# Substitutions in a minibinder against Arsenophonus exoenzyme S synthesis protein C

A helical phenylalanine stands out in the binding site on exoenzyme S synthesis protein C from Arsenophonus, ringed by aromatic side chains from a 68-residue minibinder. The binder lays a helix across this residue and pairs a strand with the edge of the target's sheet. All structures and binding outcomes here are computational predictions, not measurements.

Target sequence: MDVKDCIDQIFGQFSQKYQLPLLMLNQEGIAALRFDEKLQVCCIFLQEQELLALQIDIADLSEVSEGIFRQLASFNRYWYQFNLHFGFDETSLKIQLYSQITIANLTLDKFEHRLTSILDHAEFWQELLCEPVKKAVYKGQFQGMKV

Starting binder sequence: LLEKFQAAQAKFAAEGVEDPSEIFKLAYIDAFREFKSQRPGKSSEVLNEDESSGTVVEIELPPTDSSQ

The predicted pose of the binder on its target:
Amino acid sequence: MDVKDCIDQIFGQFSQKYQLPLLMLNQEGIAALRFDEKLQVCCIFLQEQELLALQIDIADLSEVSEGIFRQLASFNRYWYQFNLHFGFDETSLKIQLYSQITIANLTLDKFEHRLTSILDHAEFWQELLCEPVKKAVYKGQFQGMKV
Amino acid sequence: LLEKFQAAQAKFAAEGVEDPSEIFKLAYIDAFREFKSQRPGKSSEVLNEDESSGTVVEIELPPTDSSQ
Repeated sequence: MDVKDCIDQIFGQFSQKYQLPLLMLNQEGIAALRFDEKLQVCCIFLQEQELLALQIDIADLSEVSEGIFRQLASFNRYWYQFNLHFGFDETSLKIQLYSQITIANLTLDKFEHRLTSILDHAEFWQELLCEPVKKAVYKGQFQGMKV
Repeated sequence: LLEKFQAAQAKFAAEGVEDPSEIFKLAYIDAFREFKSQRPGKSSEVLNEDESSGTVVEIELPPTDSSQ
């Protein structure tokens, strides 16, 4: 069985189960799902590696502080526990979260659980990283002045 | 959320966990579980190039297994 046919079968089952339009890879080997109008997961067929990769954008580099990369690396230390890891795409300037599924092990149940995991962790990190920075308002030597 | 994550780190340190990496992991799991417990249901749509209808269907994915 062609490795791509395995993906097509699982995507068909997923689409039927949730009564969605058929999820299918485009000519670049990419399919996308959007949850709650804001959480977009890309499913990427890595043919040579025989992997299905899940990818989701977490934050634009311009929206985060420099210290965030230490936290991302600290989370990546536990990649084997969550089946998740961060990366940074220099082209889009996006911090991204990834999961990988060996296609030989791909089942509908595994696909669903990996989707839940990446969505839940992505939503958490999006909230964590994009909280507004609260600044103390300082107006120099005019503190306490009433106009 | 950041404040809750930082508070969880302080909590585990106060409970006697000495390894900073373990504190990070335990605090993450703790904050993540609380955050997840407050989430609304999900809705989804397929974003295939051939299918742009924007049909949105509320779906219930299986829960994240925190023991993994």

Each design is made from the incumbent, the best binder so far, and compared with it. Substitutions always refer to the binder and carry forward only when a design becomes the incumbent.

## N48M+I59L

Binder Asn48, in a loop, touches target Leu23 and hydrogen-bonds to the Met24 backbone, while Ile59, on the binder's second strand, meets target Tyr18 and Phe35. The pair is expected to leave binding about unchanged, and the starting binder stays. Neither new residue keeps a steady contact and the pose shifts, so the original contacts may be dispensable.

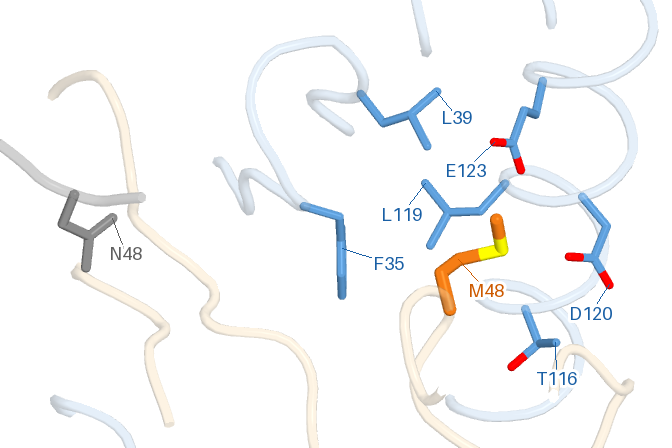
N48M, with the old binder laid onto the new pose, shows the old side chain in gray, the new in orange and target residues including Phe35, Leu119 and Asp120 in blue. Here and below, any dashes link polar atoms that lie close in one sampled model; the discussion ignores those that don't recur across predictions.

## F32A

Phe32, on the binder's second helix, lies against target Asp120, His121 and Phe124, the ringed phenylalanine. The predicted effect of F32A on binding is negative. No reliable pose emerges, but removing the ring plausibly leaves a space that nothing in this design fills.

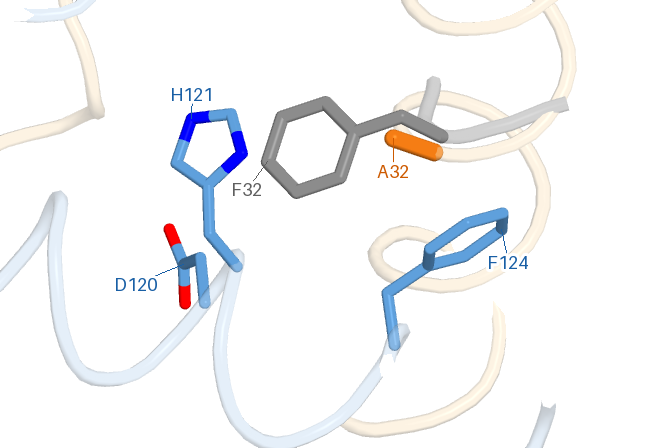
F32A is shown with target Asp120, His121 and Phe124.

## F35I+G41Y

Binder Phe35 rests on target Glu123, Phe124 and Glu127 from the second helix, and binder Gly41, in a loop, grazes target Asp36. The variant is predicted to engage the target less strongly than the incumbent does. Its placement is uncertain, and either lost aromatic packing or reduced loop flexibility could be responsible.

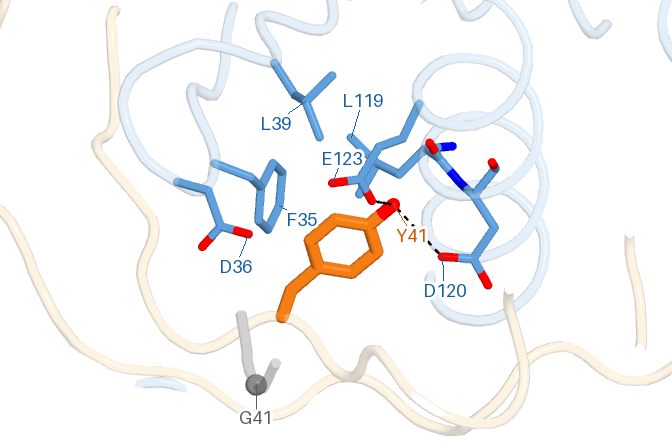
G41Y is shown with target residues including Phe35, Asp36 and Leu39.

## F32L+E45V

Binder Phe32 covers target Asp120, His121 and Phe124. Glu45, on the binder's first strand, holds target Arg34 through backbone pairing and a salt bridge. The prediction is that these substitutions leave binding about the same, so neither is kept.

Leu32 no longer reaches target Asp120, while Val45 faces target Leu20, Leu33 and Phe35. Binder Ser44 now pairs with target Asp36, suggesting that the strand slips by one residue. A gain on the strand may offset a loss on the helix.

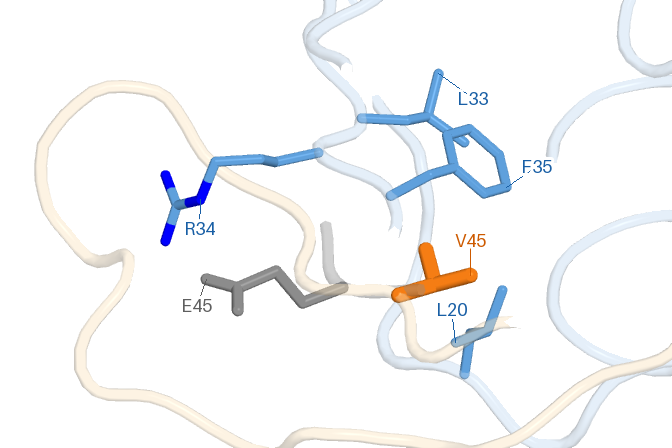
E45V is shown with target Leu20, Leu33, Arg34 and Phe35.

## F24T+E51F

Phe24, on the binder's second helix, contacts target Ser74 and Phe75, whereas binder loop residue Glu51 has no steady partner. The computed effect on binding is unfavorable. The complex cannot be modelled with confidence; loss of the Phe24 ring is a likely cause, though E51F may contribute.

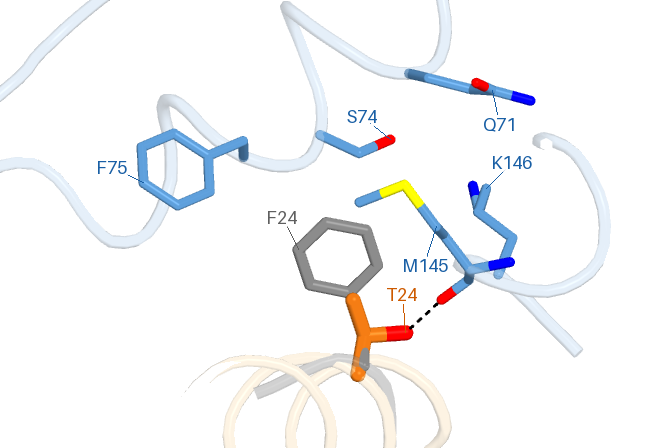
F24T is shown with target residues including Gln71, Ser74 and Phe75.

## K25R+F32A

On the binder's second helix, Lys25 leans on target Tyr78, and Phe32 on target Asp120, His121 and Phe124. This variant is predicted to bind less strongly than the incumbent. It has no dependable pose, as with F32A alone, so arginine apparently does not make up for the missing ring.

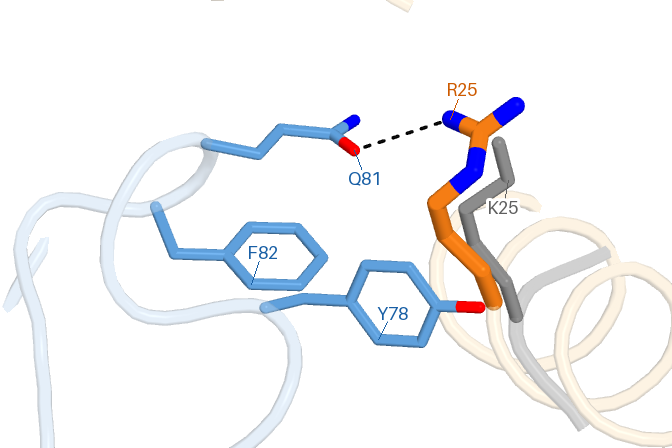
K25R is shown with target Tyr78, Gln81 and Phe82.

## S21W+P62S

Ser21, early in the binder's second helix, touches target Arg77 and hydrogen-bonds through its backbone to Tyr78. Binder loop residue Pro62 meets target Glu112, His113 and Thr116. The pair is expected to weaken binding. With no trustworthy pose, crowding by tryptophan cannot be distinguished from loosening of the loop.

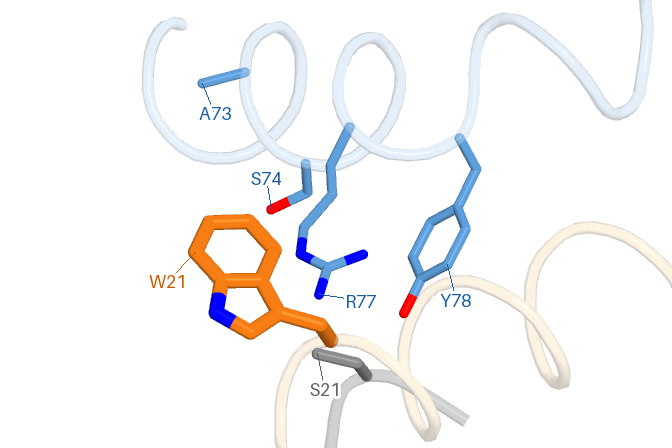
S21W is shown with target Ala73, Ser74, Arg77 and Tyr78.

## S21N+S43R

Binder Ser21 contacts target Arg77 and Tyr78, and Ser43, on the binder's first strand, pairs with target Asp36. The predicted effect on binding is positive, and this design becomes the incumbent.

Asn21 keeps the serine's contacts. Arg43 lies along target Phe35 and Leu119 and forms salt bridges with Asp36, Asp120 and Glu123. A long cationic side chain suits this hydrophobic patch with its acidic rim, which may explain the gain, although neither substitution is tested alone.

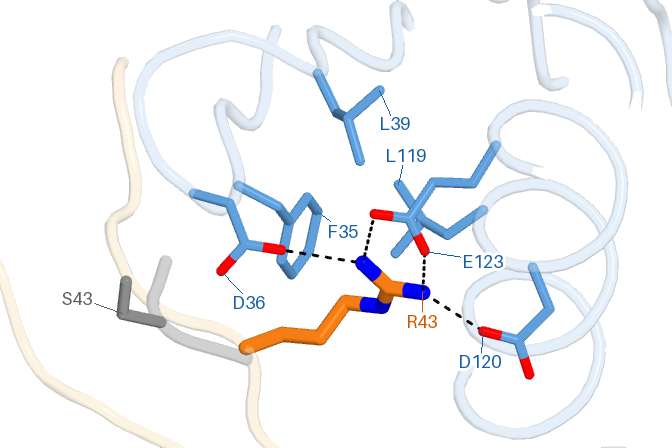
S43R is shown with target residues including Asp36, Leu119, Asp120 and Glu123.

## N21D+K25R

Binder Asn21 touches target Arg77, and both it and binder Lys25 contact target Tyr78. The variant is modelled as engaging the target less strongly than the incumbent. Asp21 gains a salt bridge to target Arg77 and Arg25 stays on Tyr78, so the contacts do not explain the decline.

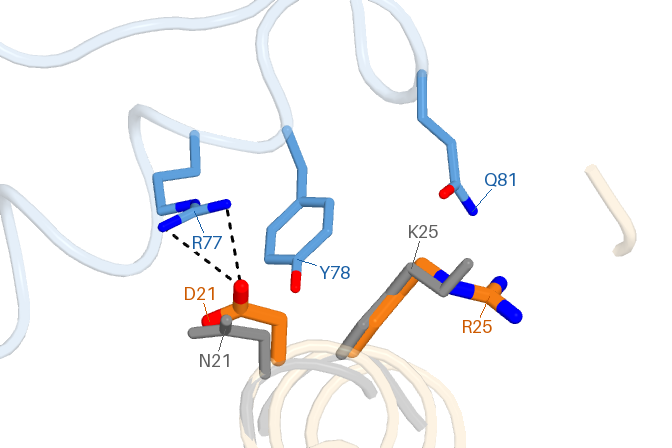
N21D+K25R is shown with target Arg77, Tyr78 and Gln81.

## L2Q+E49P

Leu2, on the binder's first helix, contacts target Leu128 and Glu131, while binder loop residue Glu49 hydrogen-bonds to target Asn26. The substitutions are expected to strengthen binding, and both are carried forward.

Gln2 stays against target Leu128 and hydrogen-bonds to its backbone and to Gln71. Pro49 gives up the Asn26 bond and settles against target Ala32 and Arg34. The benefit could come from the new polar contacts, a stiffer loop, or both.

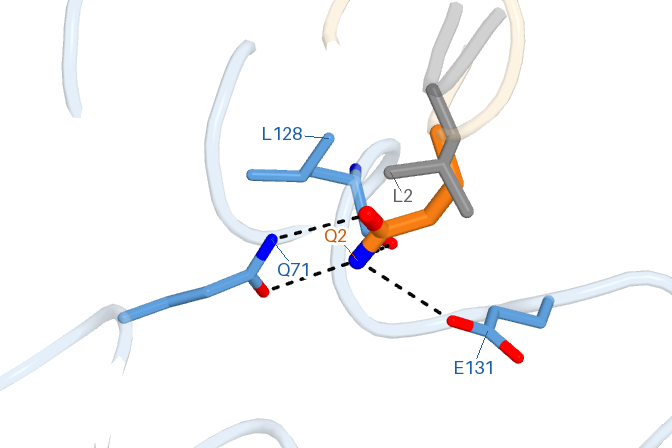
L2Q is shown with target Gln71, Leu128 and Glu131.

## A31V+F32L

Binder helix neighbors Ala31 and Phe32 both touch target Phe124, and Phe32 also reaches Asp120 and His121. The modelled effect on binding is negative. Both new residues still meet Phe124, but Leu32 misses Asp120, the pose shifts, and binder Ser44 loses its pairing with target Asp36. Altered helix packing may therefore disturb the strand as well.

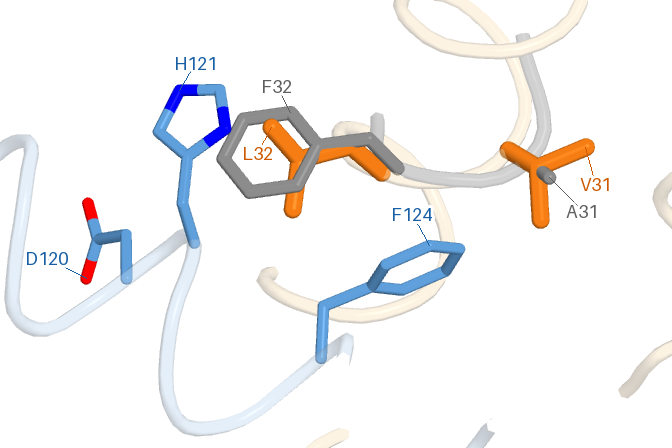
A31V+F32L is shown with target Asp120, His121 and Phe124.

## A31P+R43T

Binder Ala31 sits against target Phe124, and binder Arg43 bridges target Asp36, Asp120 and Glu123. This variant is predicted to engage the target far less strongly than the incumbent.

In a shifted pose, Pro31 only brushes Phe124, and Thr43 takes over backbone pairing with Asp36 but makes no salt bridges. Proline tends to distort helices, so strain and lost charge pairing may both contribute.

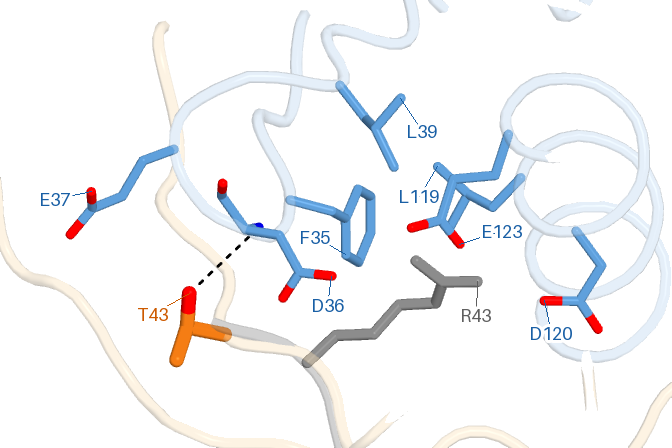
R43T is shown with target residues including Asp36, Asp120 and Glu123.

## A31W

Binder Ala31 presents only a methyl group to target Phe124. Tryptophan here is expected to weaken binding. Trp31 still contacts Phe124, but binder Leu1 leaves target Phe124 and Glu127 for Gln71, and binder Gln2 loses its hydrogen bond to that glutamine. The large ring seems to displace the binder's N-terminus, consistent with a position suited to a small, helix-favoring residue.

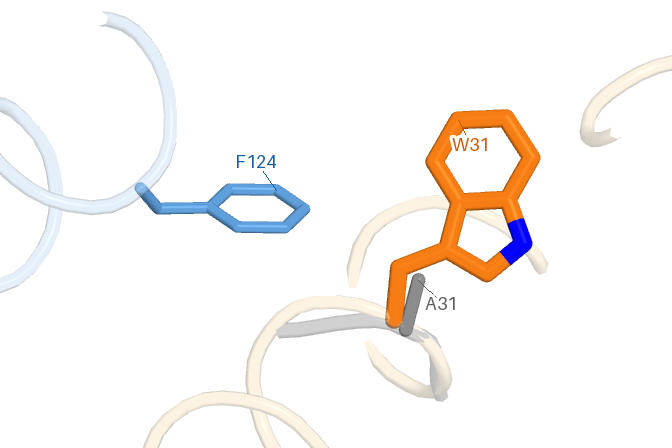
A31W is shown with target Phe124.

## L1R+F32V

The binder's N-terminal Leu1 touches target Phe124, Glu127 and Leu128, and binder Phe32 spans target Asp120, His121 and Phe124. The predicted effect on binding is strongly negative.

Arg1 forms a salt bridge with target Glu127 but leaves Phe124, and Val32 falls short of target Asp120. Thinner packing around Phe124 may outweigh the new charge pair, and valine is also a poor helix former.

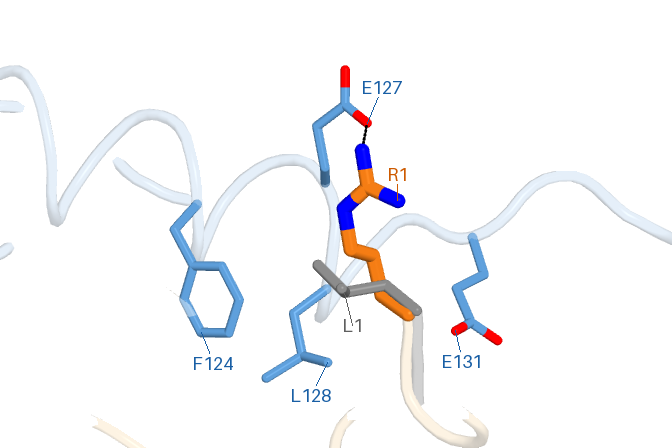
L1R is shown with target Phe124, Glu127, Leu128 and Glu131.

## E45V

In the incumbent, binder Glu45 no longer pairs with target Arg34 and instead lies among target Leu20, Leu33 and Phe35. The E45V variant is computed to engage the target more strongly, and it becomes the incumbent.

Val45 touches the same residues, so the gain probably reflects better-matched chemistry. Valine favors strands and avoids the cost of placing a carboxylate on a hydrophobic surface. This also fits the idea that F32L masks a benefit in F32L+E45V.

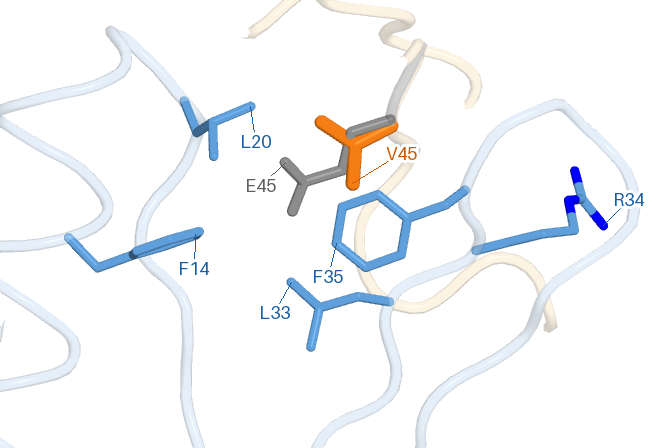
E45V is shown with target Phe14, Leu20, Leu33, Arg34 and Phe35.

## F32A+S66I

Binder Phe32 contacts target Asp120, His121 and Phe124, while Ser66, in the binder's C-terminal tail, has no lasting contact. The pair is expected to strengthen binding, and both substitutions are kept.

Ala32 retains only Phe124, while Ile66 rests against target His121 and hydrogen-bonds to it through the backbone. Binder Thr64 trades a hydrogen bond with target Asp120 for packing against Thr116, and binder Ser67 bonds to target Gln81. The tail may occupy space vacated by the ring. That would explain the contrast with the earlier F32A designs, although the rest of the binder also differs.

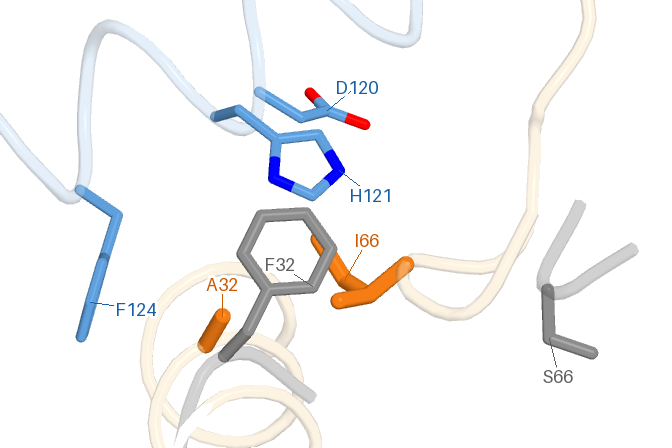
F32A+S66I is shown with target Asp120, His121 and Phe124.

## K36Y+P49W

Lys36, on the binder's second helix, forms a salt bridge with target Asp120, and binder Pro49 touches target Arg34. The computed effect on binding is strongly negative, so the incumbent stays.

Tyr36 hydrogen-bonds to target His121 but cannot keep the salt bridge, although binder Arg39 gains one to Asp120. Trp49 only skims target Leu22 and Ala32. Binder Asn48 loses a hydrogen bond to target Ala32, and binder Leu61 leaves target Phe14 and Leu115. These scattered losses may add up, with neither substitution identifiable as the cause.

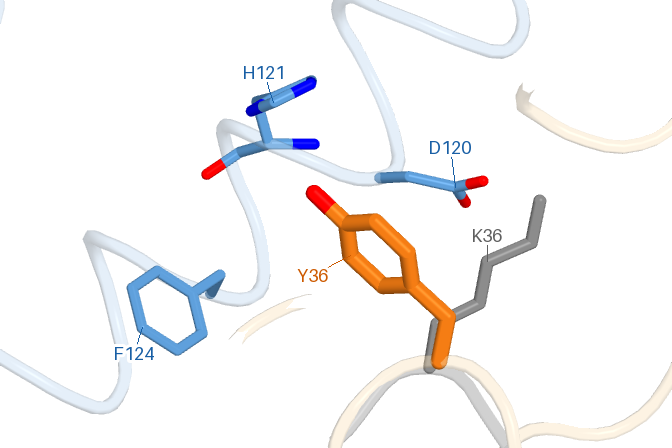
K36Y is shown with target Asp120, His121 and Phe124.

## The best design and what the target favors

The best design carries L2Q+S21N+F32A+S43R+E45V+E49P+S66I. Its predicted binding is far better than that of the starting binder, and its interface is modelled with confidence.

Final binder sequence: LQEKFQAAQAKFAAEGVEDPNEIFKLAYIDAAREFKSQRPGKRSVVLNPDESSGTVVEIELPPTDISQ

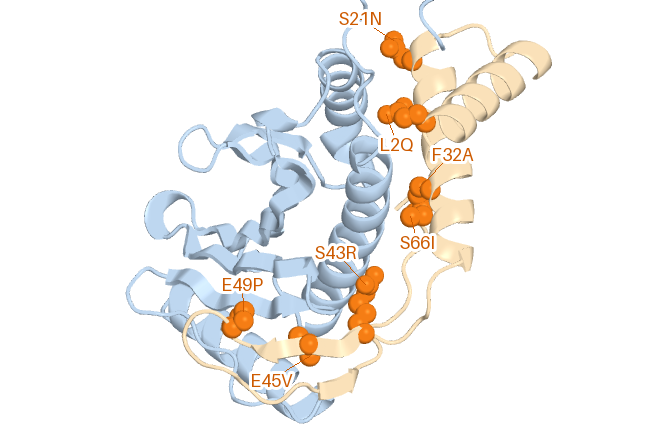
The whole final complex is shown with the target in pale blue, the binder in pale orange and the side chains that differ from the start as orange spheres.

On the target's helical face, the predictions favor hydrophobic cover around Phe124 and Phe75, supplied by binder Leu1, Phe24, Tyr28 and Phe35, with a small alanine at position 31. Binder Tyr28 also hydrogen-bonds to target His121 and Trp125, though it is never varied. Alanine at binder position 32 is favored only in the design where Ile66 covers His121; otherwise no replacement for phenylalanine accompanies a gain.

Along the target's sheet, the predictions favor backbone pairing through binder positions 44, 46 and 48, with valine at 45 facing target Leu20, Leu33 and Phe35. Positive side chains at binder positions 43 and 36 suit the acidic cluster around target Asp120. Their support comes from paired substitutions, as does that for binder Gln2, Asn21 and Pro49.

The predictions disfavor bulk or proline at binder position 31, a carboxylate on the hydrophobic patch, and removal of aromatic packing with nothing to replace it. They also disfavor the designs that give up Arg43 or Lys36, and an added salt bridge at the periphery is no guarantee of stronger predicted binding.